A row of arginines and acidic side chains, with only a few small nonpolar patches among them, poses a chemical problem: a binder must cover that surface while making up for the water it strips from charged groups. The site here was of that kind, a mostly helical face of a bacterial alanine–glyoxylate transaminase, and the binder was a nanobody. All structures and binding effects below were computed, and however reasonable they look, none was measured.

Target sequence: MDQNGEHLFTGLRELRERHRLIGDVRGSGLMIGCELVTDIGTRQPATQQTAQLIQLCRERGVLIGKGGVDGSVLRIKPPYCITRDDADQILQAIDESLTGLEAVV

Starting nanobody: QVQLVESGGGLVQAGGSLRLSCAASGYTVSDYNHGWYRQAPGKERELVAGINAGSDSTYYADSVKGRFTISRDNAKNTVYLQMNSLKPEDTAVYYCAAVNYRNPSESYWGQGTQVTVSS

Predicted structure:
């Protein structure tokens, strides 16, 4: 994982500190997993919110997959030659989309 | 008792600016996620801007991005929506909403403020 891929992973872990929907962030070689939960204590899967987040990111030009048994894990596969600007775009799209989802009544 | 009071709406010509305020009482704004919604007659209510409880992270709908800015003043316990370059399509009732960050089932709405943009 190059320096820009590490920047993306670190940025996602920092987003967890600001967004209650992020329950866990894991990296494995060329793929990062970000588990979304509706309740940090029970770790109830945020299946609906995951689908909504993927759509919001798509509207911002960022394609993210999903996985996990309950469909609550973002699967982020950065491009082979990811740039710093690409990593920042991914982080910004996720941050803005989560802020929108967390503002919904 | 929790209360959200919107103000700052009115009639403005296209290209003009308005600043909406959402004065909160009964809770601390930094503990809540906030959103500004709007609803035009015959249309569904839409979230136009959001701000995270514990950070400067914001959300904007595509239709307002670059023209509207959401902000928070913790000392005044108030959330703002600065609206620039207004268009007739922005005409709607604007609502402030708050969602408790730690308990998202706890949420509140204001009564709304009318914004009318004339051509």
């Amino acid at each position: 994982m190059d320096q820009n891929g590490e920047h993306l992973f670190t940025g996602l872990r920092e987003l967890r500190e600001r967004h209650r929907l992020i329950g866990d962030v894991r990296g494995s070689g060329l793929m990062i997993g970000c588990e979304l939960v509706t309740d940090i204590g029970t770790r109830q899967p945020a299946t609906q919110q995951t689908a909504q987040l993927i759509q919001l990111c798509r509207e911002r030009g960022v394609l993210i997959g999903k996985g996990g048994v309950d469909g609550s894990v973002l699967r982020i596969k950065p491009p082979y030659c990811i740039t710093r600007d690409d990593a920042d775009q991914i982080l910004q799209a996720i941050d803005e989309s989560l802020t929108g989802l967390e503002a919904v009544v | 008792q929790v209360q959200l009071v919107e103000s700052g709406g009115g009639l403005v010509q296209a290209g003009g600016s308005l600043r909406l305020s959402c004065a909160a009482s009964g809770y601390t704004v930094s503990d809540y996620n906030h959103g500004w919604y709007r609803q035009a007659p015959g249309k569904e209510r839409e979230l136009v801007a959001g701000i995270n409880a514990g950070s400067d992270s914001t959300y904007y709908a595509d239709s307002v991005k670059g023209r509207f800015t959401i902000s928070r003043d913790n000392a005044k316990n108030t959330v703002y929506l600065q609206m620039n370059s207004l268009k007739p399509e922005d005409t709607a009732v604007y609502y402030c909403a708050a969602v408790n960050y730690r308990n998202p089932s706890e949420s509140y709405w204001g009564q709304g403020t009318q914004v009318t943009v004339s051509s």

Numbering is sequential along each chain, without an antibody scheme. Initially, the binder's CDR2 lay along the target's Asp95 to Gly100 and reached Arg18, while CDR3 touched Arg20 and Val105. Each step was compared with the reference, the best design up to then. All swaps were in the binder.

## Step 1

Swapping Ser57 to Asp and Tyr101 to Trp made predicted affinity fall sharply. Ser57, in CDR2, had hydrogen-bonded to the target's Asp95, and Tyr101, in CDR3, had rested against its Arg20. The variant could not be placed reliably. Two facing carboxylates may have repelled each other, though the larger ring could also have contributed.

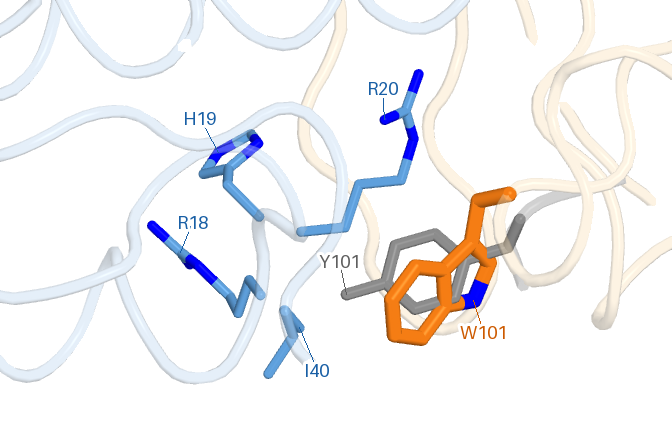
Tyr101 to Trp, overlaid on the earlier pose near target Arg18 and Arg20, with the old side chain gray, the new one orange and target residues blue. Dashes in these pictures mark polar contacts in a single prediction; only those that persist from model to model count as bonds in the text.

## Step 2

With Tyr101 to Phe alone, predicted affinity fell. The ring lost its hydroxyl and exchanged contact with the target's Arg20 for contact with Arg18. Aromatic faces suit arginine, so the cost may have come from leaving Arg20 uncovered.

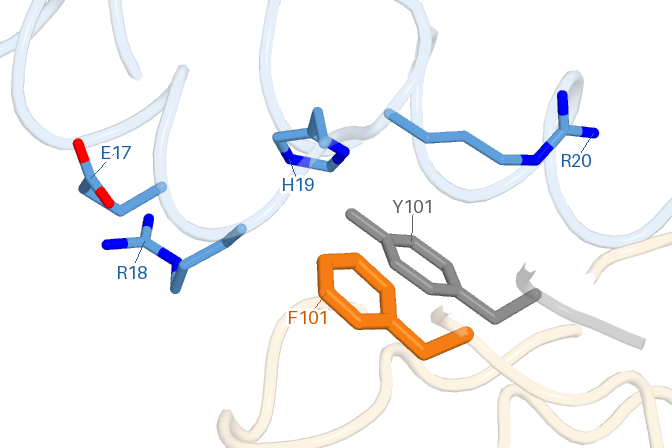
Tyr101 to Phe beside target Arg18 and Arg20.

## Step 3

Ile51 to Ala and Ser55 to Ile, both in CDR2, brought a steep fall in predicted affinity. Ile51 had only grazed the target's Thr99, while Ser55 had sat against its Arg18. No dependable pose emerged. A branched side chain may have crowded Arg18, but the swaps were not separated.

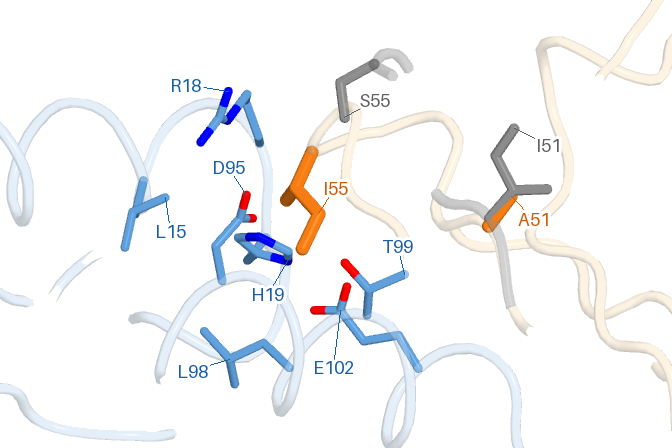
Ser55 to Ile and Ile51 to Ala, overlaid on the earlier pose near target Arg18 and Thr99.

## Step 4

Predicted affinity fell far when Asn33 to Arg was combined with Pro104 to Asp. Asn33, in CDR1, had touched the target's Glu102 and hydrogen-bonded to its backbone; Pro104, in CDR3, had leaned on the target's Arg20. Both new charges looked complementary, yet the binding mode became uncertain, and the contacts did not show why.

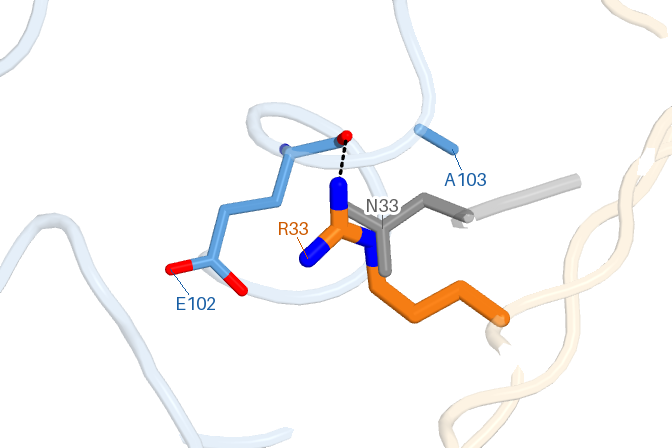
Asn33 to Arg near target Glu102 and Ala103.

## Step 5

The single swap Tyr59 to Arg caused a large fall in predicted affinity and left no credible pose. This CDR2 ring had spanned the target's Arg60, Glu96, Thr99 and Gly100. A flexible, charged chain probably could not replace a flat surface lying over the helix at its glycine.

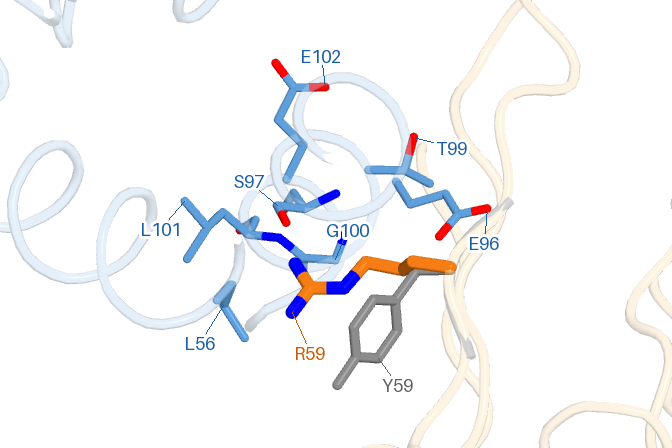
Tyr59 to Arg, overlaid on the earlier pose near target Glu96, Thr99 and Gly100.

## Step 6

Predicted affinity rose with Gly50 to Ala and Ile51 to Gly, and this design became the reference. In CDR2, Gly50 had scarcely reached the target's Thr99 and Ala103; Ala50 now sat against Thr99, which position 51 still only brushed. The binder's Val99 also gained contact with the target's Ala103. The added methyl plausibly filled a gap, although neither swap was tested alone.

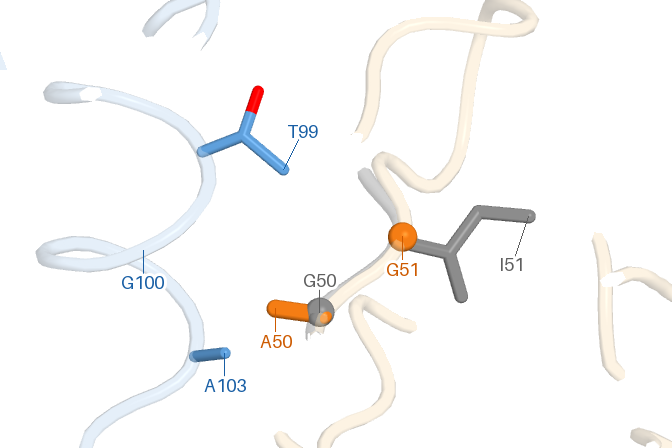
Gly50 to Ala and Ile51 to Gly beside target Thr99 and Ala103.

## Step 7

Tyr101 to Phe together with Arg102 to Tyr produced a rise in predicted affinity, and both were carried forward. In the reference, Tyr101 by now touched the target's Arg18 and Arg20; Phe101 kept both contacts and added a backbone hydrogen bond to Arg20. The binder's Arg102 had made no lasting contact, whereas Tyr102 also bonded to Arg20 through its backbone. Removing a positive charge near these arginines may have helped. Phe101 alone had lowered predicted affinity in step 2, so its effect seemed to depend on context.

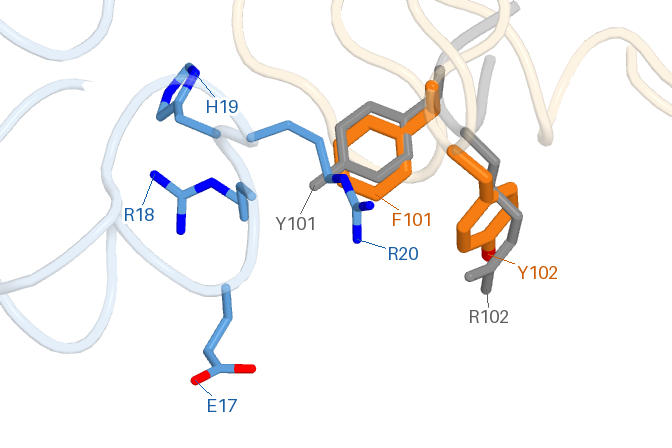
Tyr101 to Phe and Arg102 to Tyr near target Arg18 and Arg20.

## Step 8

After Asn52 to Ser, predicted affinity fell heavily. The CDR2 amide had hydrogen-bonded to the backbone of the target's Arg18, whereas serine merely skimmed its Thr99. The binder's Tyr102 also lost its bond to the target's Arg20. Serine was probably too short to hold this anchor.

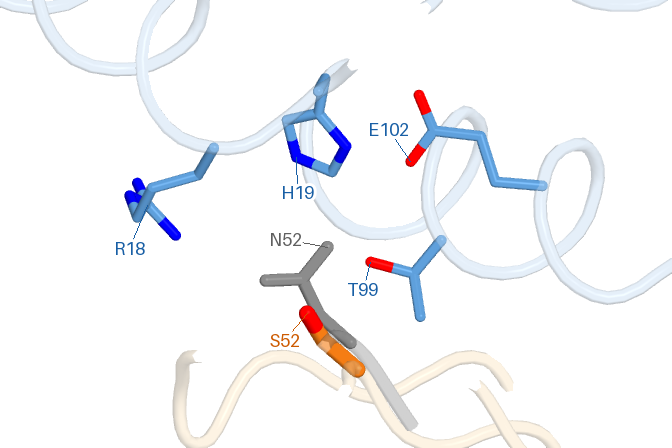
Asn52 to Ser near target Arg18 and Thr99.

## Step 9

Asn33 to Arg with Phe101 to Asp led to a fall in predicted affinity. Arg33 kept contact with the target's Glu102 and hydrogen-bonded to its backbone, but approached the like-charged Arg20. Asp101 retained the backbone bond to Arg20 and formed a salt bridge with it, giving up the ring's packing against both arginines. The binder's Val99 lost the target's Ala103, and Tyr102 its hydrogen bond. One exposed ion pair apparently did not repay these costs.

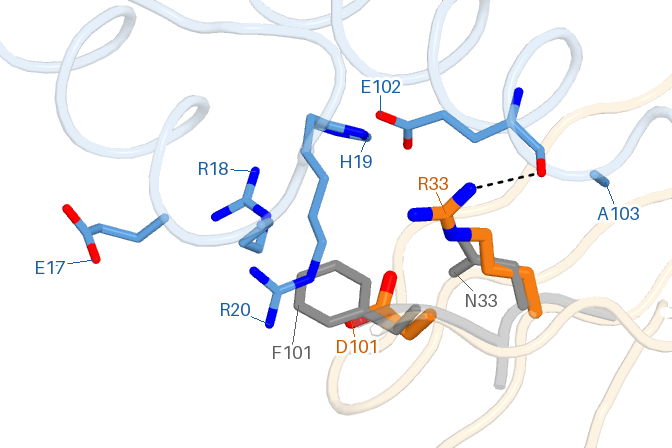
Asn33 to Arg and Phe101 to Asp near target Arg18, Arg20 and Glu102.

## Step 10

On swapping Gly54 to Val, predicted affinity rose, giving a new reference. This CDR2 glycine had no persistent contact, but valine settled against the target's Arg18, plausibly covering its aliphatic stem. The backbone of the binder's Tyr60 regained a hydrogen bond to the target's Arg60, present in the starting design, while Tyr102 lost its bond to Arg20.

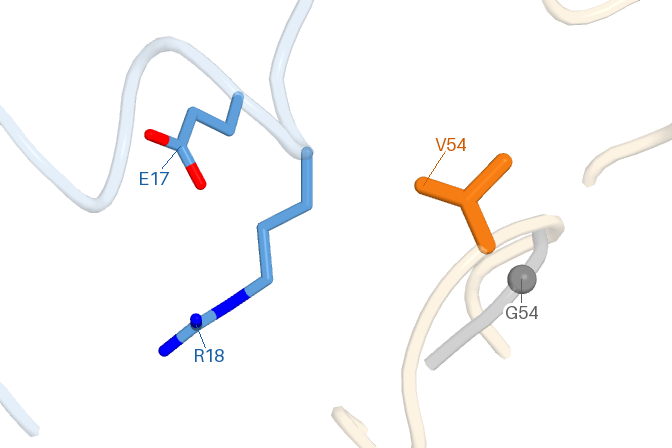
Gly54 to Val beside target Glu17 and Arg18.

## Step 11

A large fall in predicted affinity followed Asn52 to Glu and Phe101 to Glu, and the pose was unresolved. Asn52 had bonded to the backbone of the target's Arg18, and Phe101 had covered Arg18 and Arg20. A carboxylate cannot donate a hydrogen bond as an amide does, nor offer a ring's surface; either loss could have mattered.

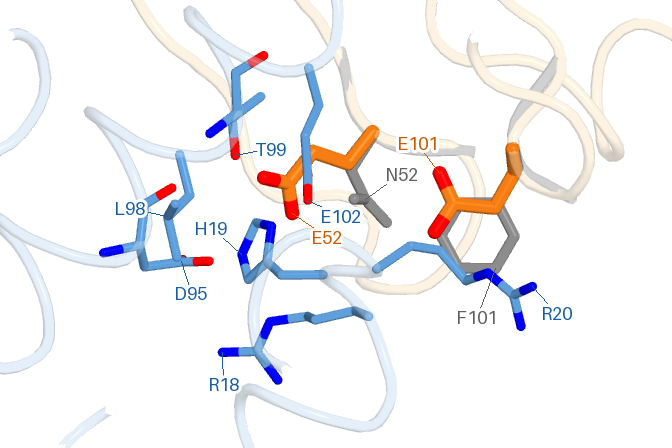
Asn52 to Glu and Phe101 to Glu, overlaid on the earlier pose near target Arg18 and Arg20.

## Step 12

Ala50 to Asn made predicted affinity fall. In place of the methyl's contact with the target's Thr99, the amide bonded to that residue's backbone and touched Ala103. The binder's framework Tyr37 traded backbone bonds with the target's Ala103 and Val105 for a bond and contact with Val104. The binder's Leu47 gained the target's Ala103, but Asn33 lost its Glu102. The larger group seemed to displace the end of the target chain.

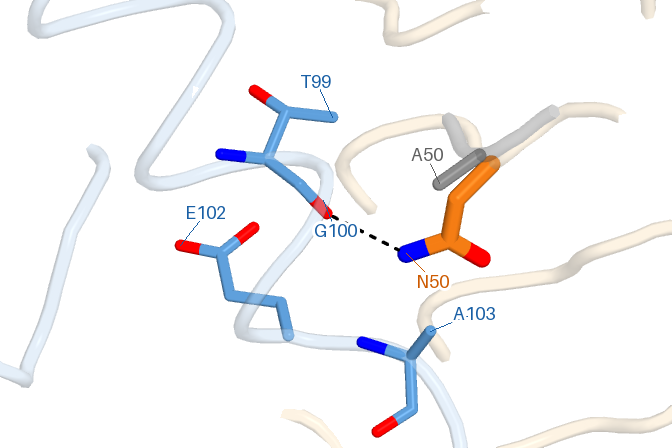
Ala50 to Asn near target Thr99 and Ala103.

## Step 13

With Asn52 to Thr and Phe101 to Leu, predicted affinity fell steeply. Thr52 rested on the target's Thr99 without the backbone bond to Arg18, echoing step 8, and Leu101 hardly reached Arg20. The binder's Tyr37 lost its bond to the target's Val105. New contacts, a salt bridge from the binder's Lys65 to the target's Glu96 and Pro104 against Arg20, did not compensate.

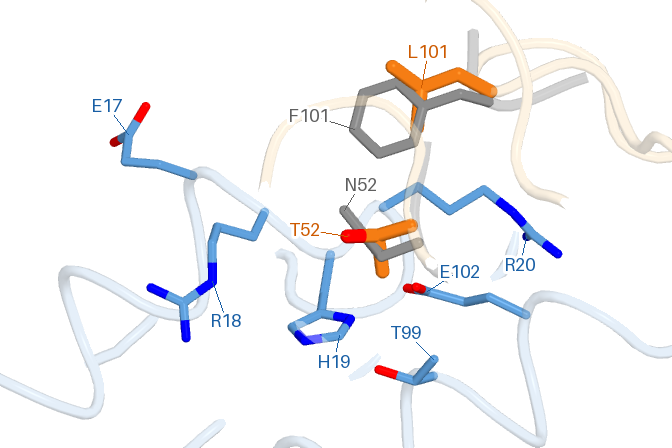
Asn52 to Thr and Phe101 to Leu near target Arg18, Arg20 and Thr99.

## Step 14

Gly35 to Asp plus Phe101 to Gly gave a sharp fall in predicted affinity, with no trustworthy pose. Gly35, in CDR1, had lightly touched the target's Ala103, and Phe101 had covered Arg18 and Arg20. Burying a charge beside the alanine or deleting the ring could each have been responsible.

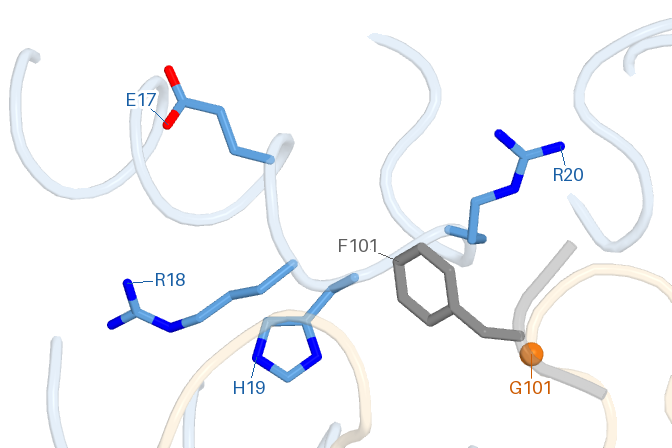
Phe101 to Gly, overlaid on the earlier pose near target Arg18 and Arg20.

## Step 15

Predicted affinity fell a long way with Ala50 to Ile and Tyr102 to Phe, and the variant had no well-defined placement. Ala50 had fitted against the target's Thr99, whereas Tyr102 only brushed its Arg20. Given step 12, crowding at position 50 seemed the likelier cause, though it was not isolated.

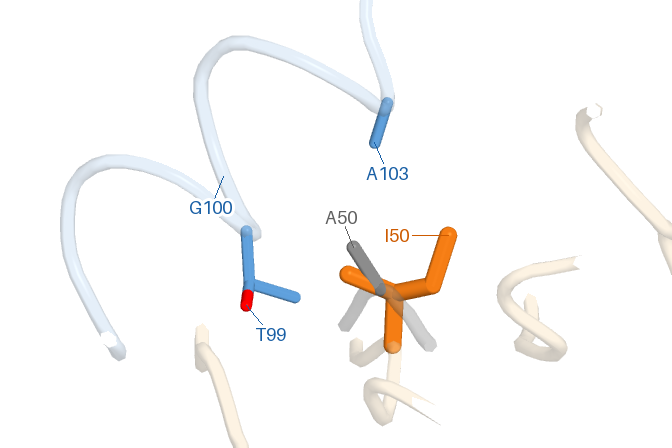
Ala50 to Ile near target Thr99 and Ala103.

## Step 16

The pairing of Asn33 to Leu and Tyr102 to Glu resulted in a large fall in predicted affinity. Asn33 had lain against the target's Glu102, and Tyr102 had been marginally in touch with its Arg20. Leucine may have suited those polar surroundings poorly, but without a reliable pose the cause remained open.

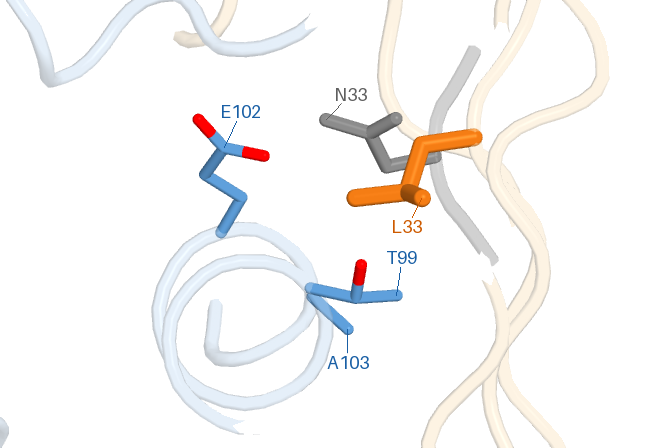
Asn33 to Leu near target Glu102 and Ala103.

## Step 17

When Phe101 to Val was joined by Ser107 to Arg, predicted affinity fell. Val101 touched the target's Arg20 and bonded to it through the backbone, but no longer reached Arg18. Arg107, in CDR3, contacted the target's Val105 as serine had. Reduced coverage of the arginines was a plausible cause, although the added charge may have contributed.

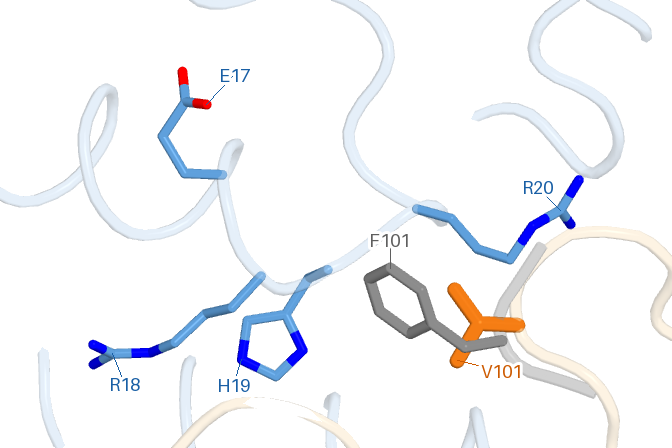
Phe101 to Val beside target Arg18 and Arg20.

## What the predictions favored

The best design was that of step 10, carrying Gly50 to Ala, Ile51 to Gly, Gly54 to Val, Tyr101 to Phe and Arg102 to Tyr. Its predicted affinity was far above that of the start, and its interface was modelled with confidence.

Final nanobody: QVQLVESGGGLVQAGGSLRLSCAASGYTVSDYNHGWYRQAPGKERELVAAGNAVSDSTYYADSVKGRFTISRDNAKNTVYLQMNSLKPEDTAVYYCAAVNFYNPSESYWGQGTQVTVSS

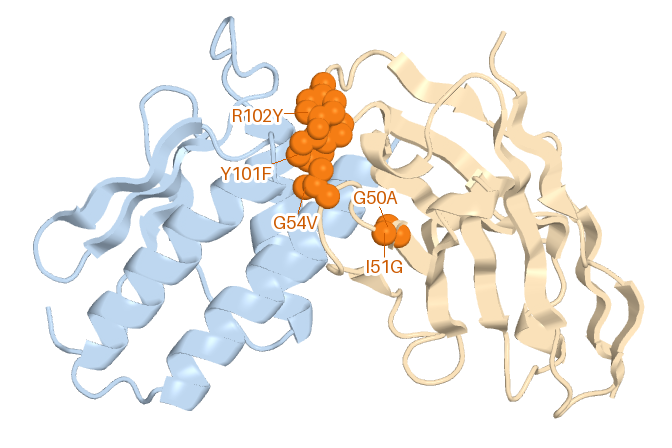
The final complex, with the target pale blue, the binder pale orange and side chains that differ from the start as orange spheres.

Around the target's Arg18 and Arg20, the predictions favored neutral cover: an aromatic ring at binder position 101, valine at 54, and Asn52 bonding to the Arg18 backbone. Along the target's helix, they favored the flat ring of the binder's Tyr59 over Gly100 and a side chain as small as Ala50 against Thr99. The best design also kept binder Ser57 bonded to the target's Arg18 and Asp95, and Asn33 against its Glu102. The end of the target chain was held by the binder's Tyr37 through backbone bonds, with Val99, Ser107 and Trp109 around the target's Val105.

The predictions argued against bulk at binder position 50 and against replacing Asn52 or Tyr59. Every variant that introduced a charged residue also fell in predicted affinity, even when a salt bridge formed, although most carried a second swap. Despite its many charges, this surface favored close-fitting, uncharged side chains and well-placed backbone hydrogen bonds.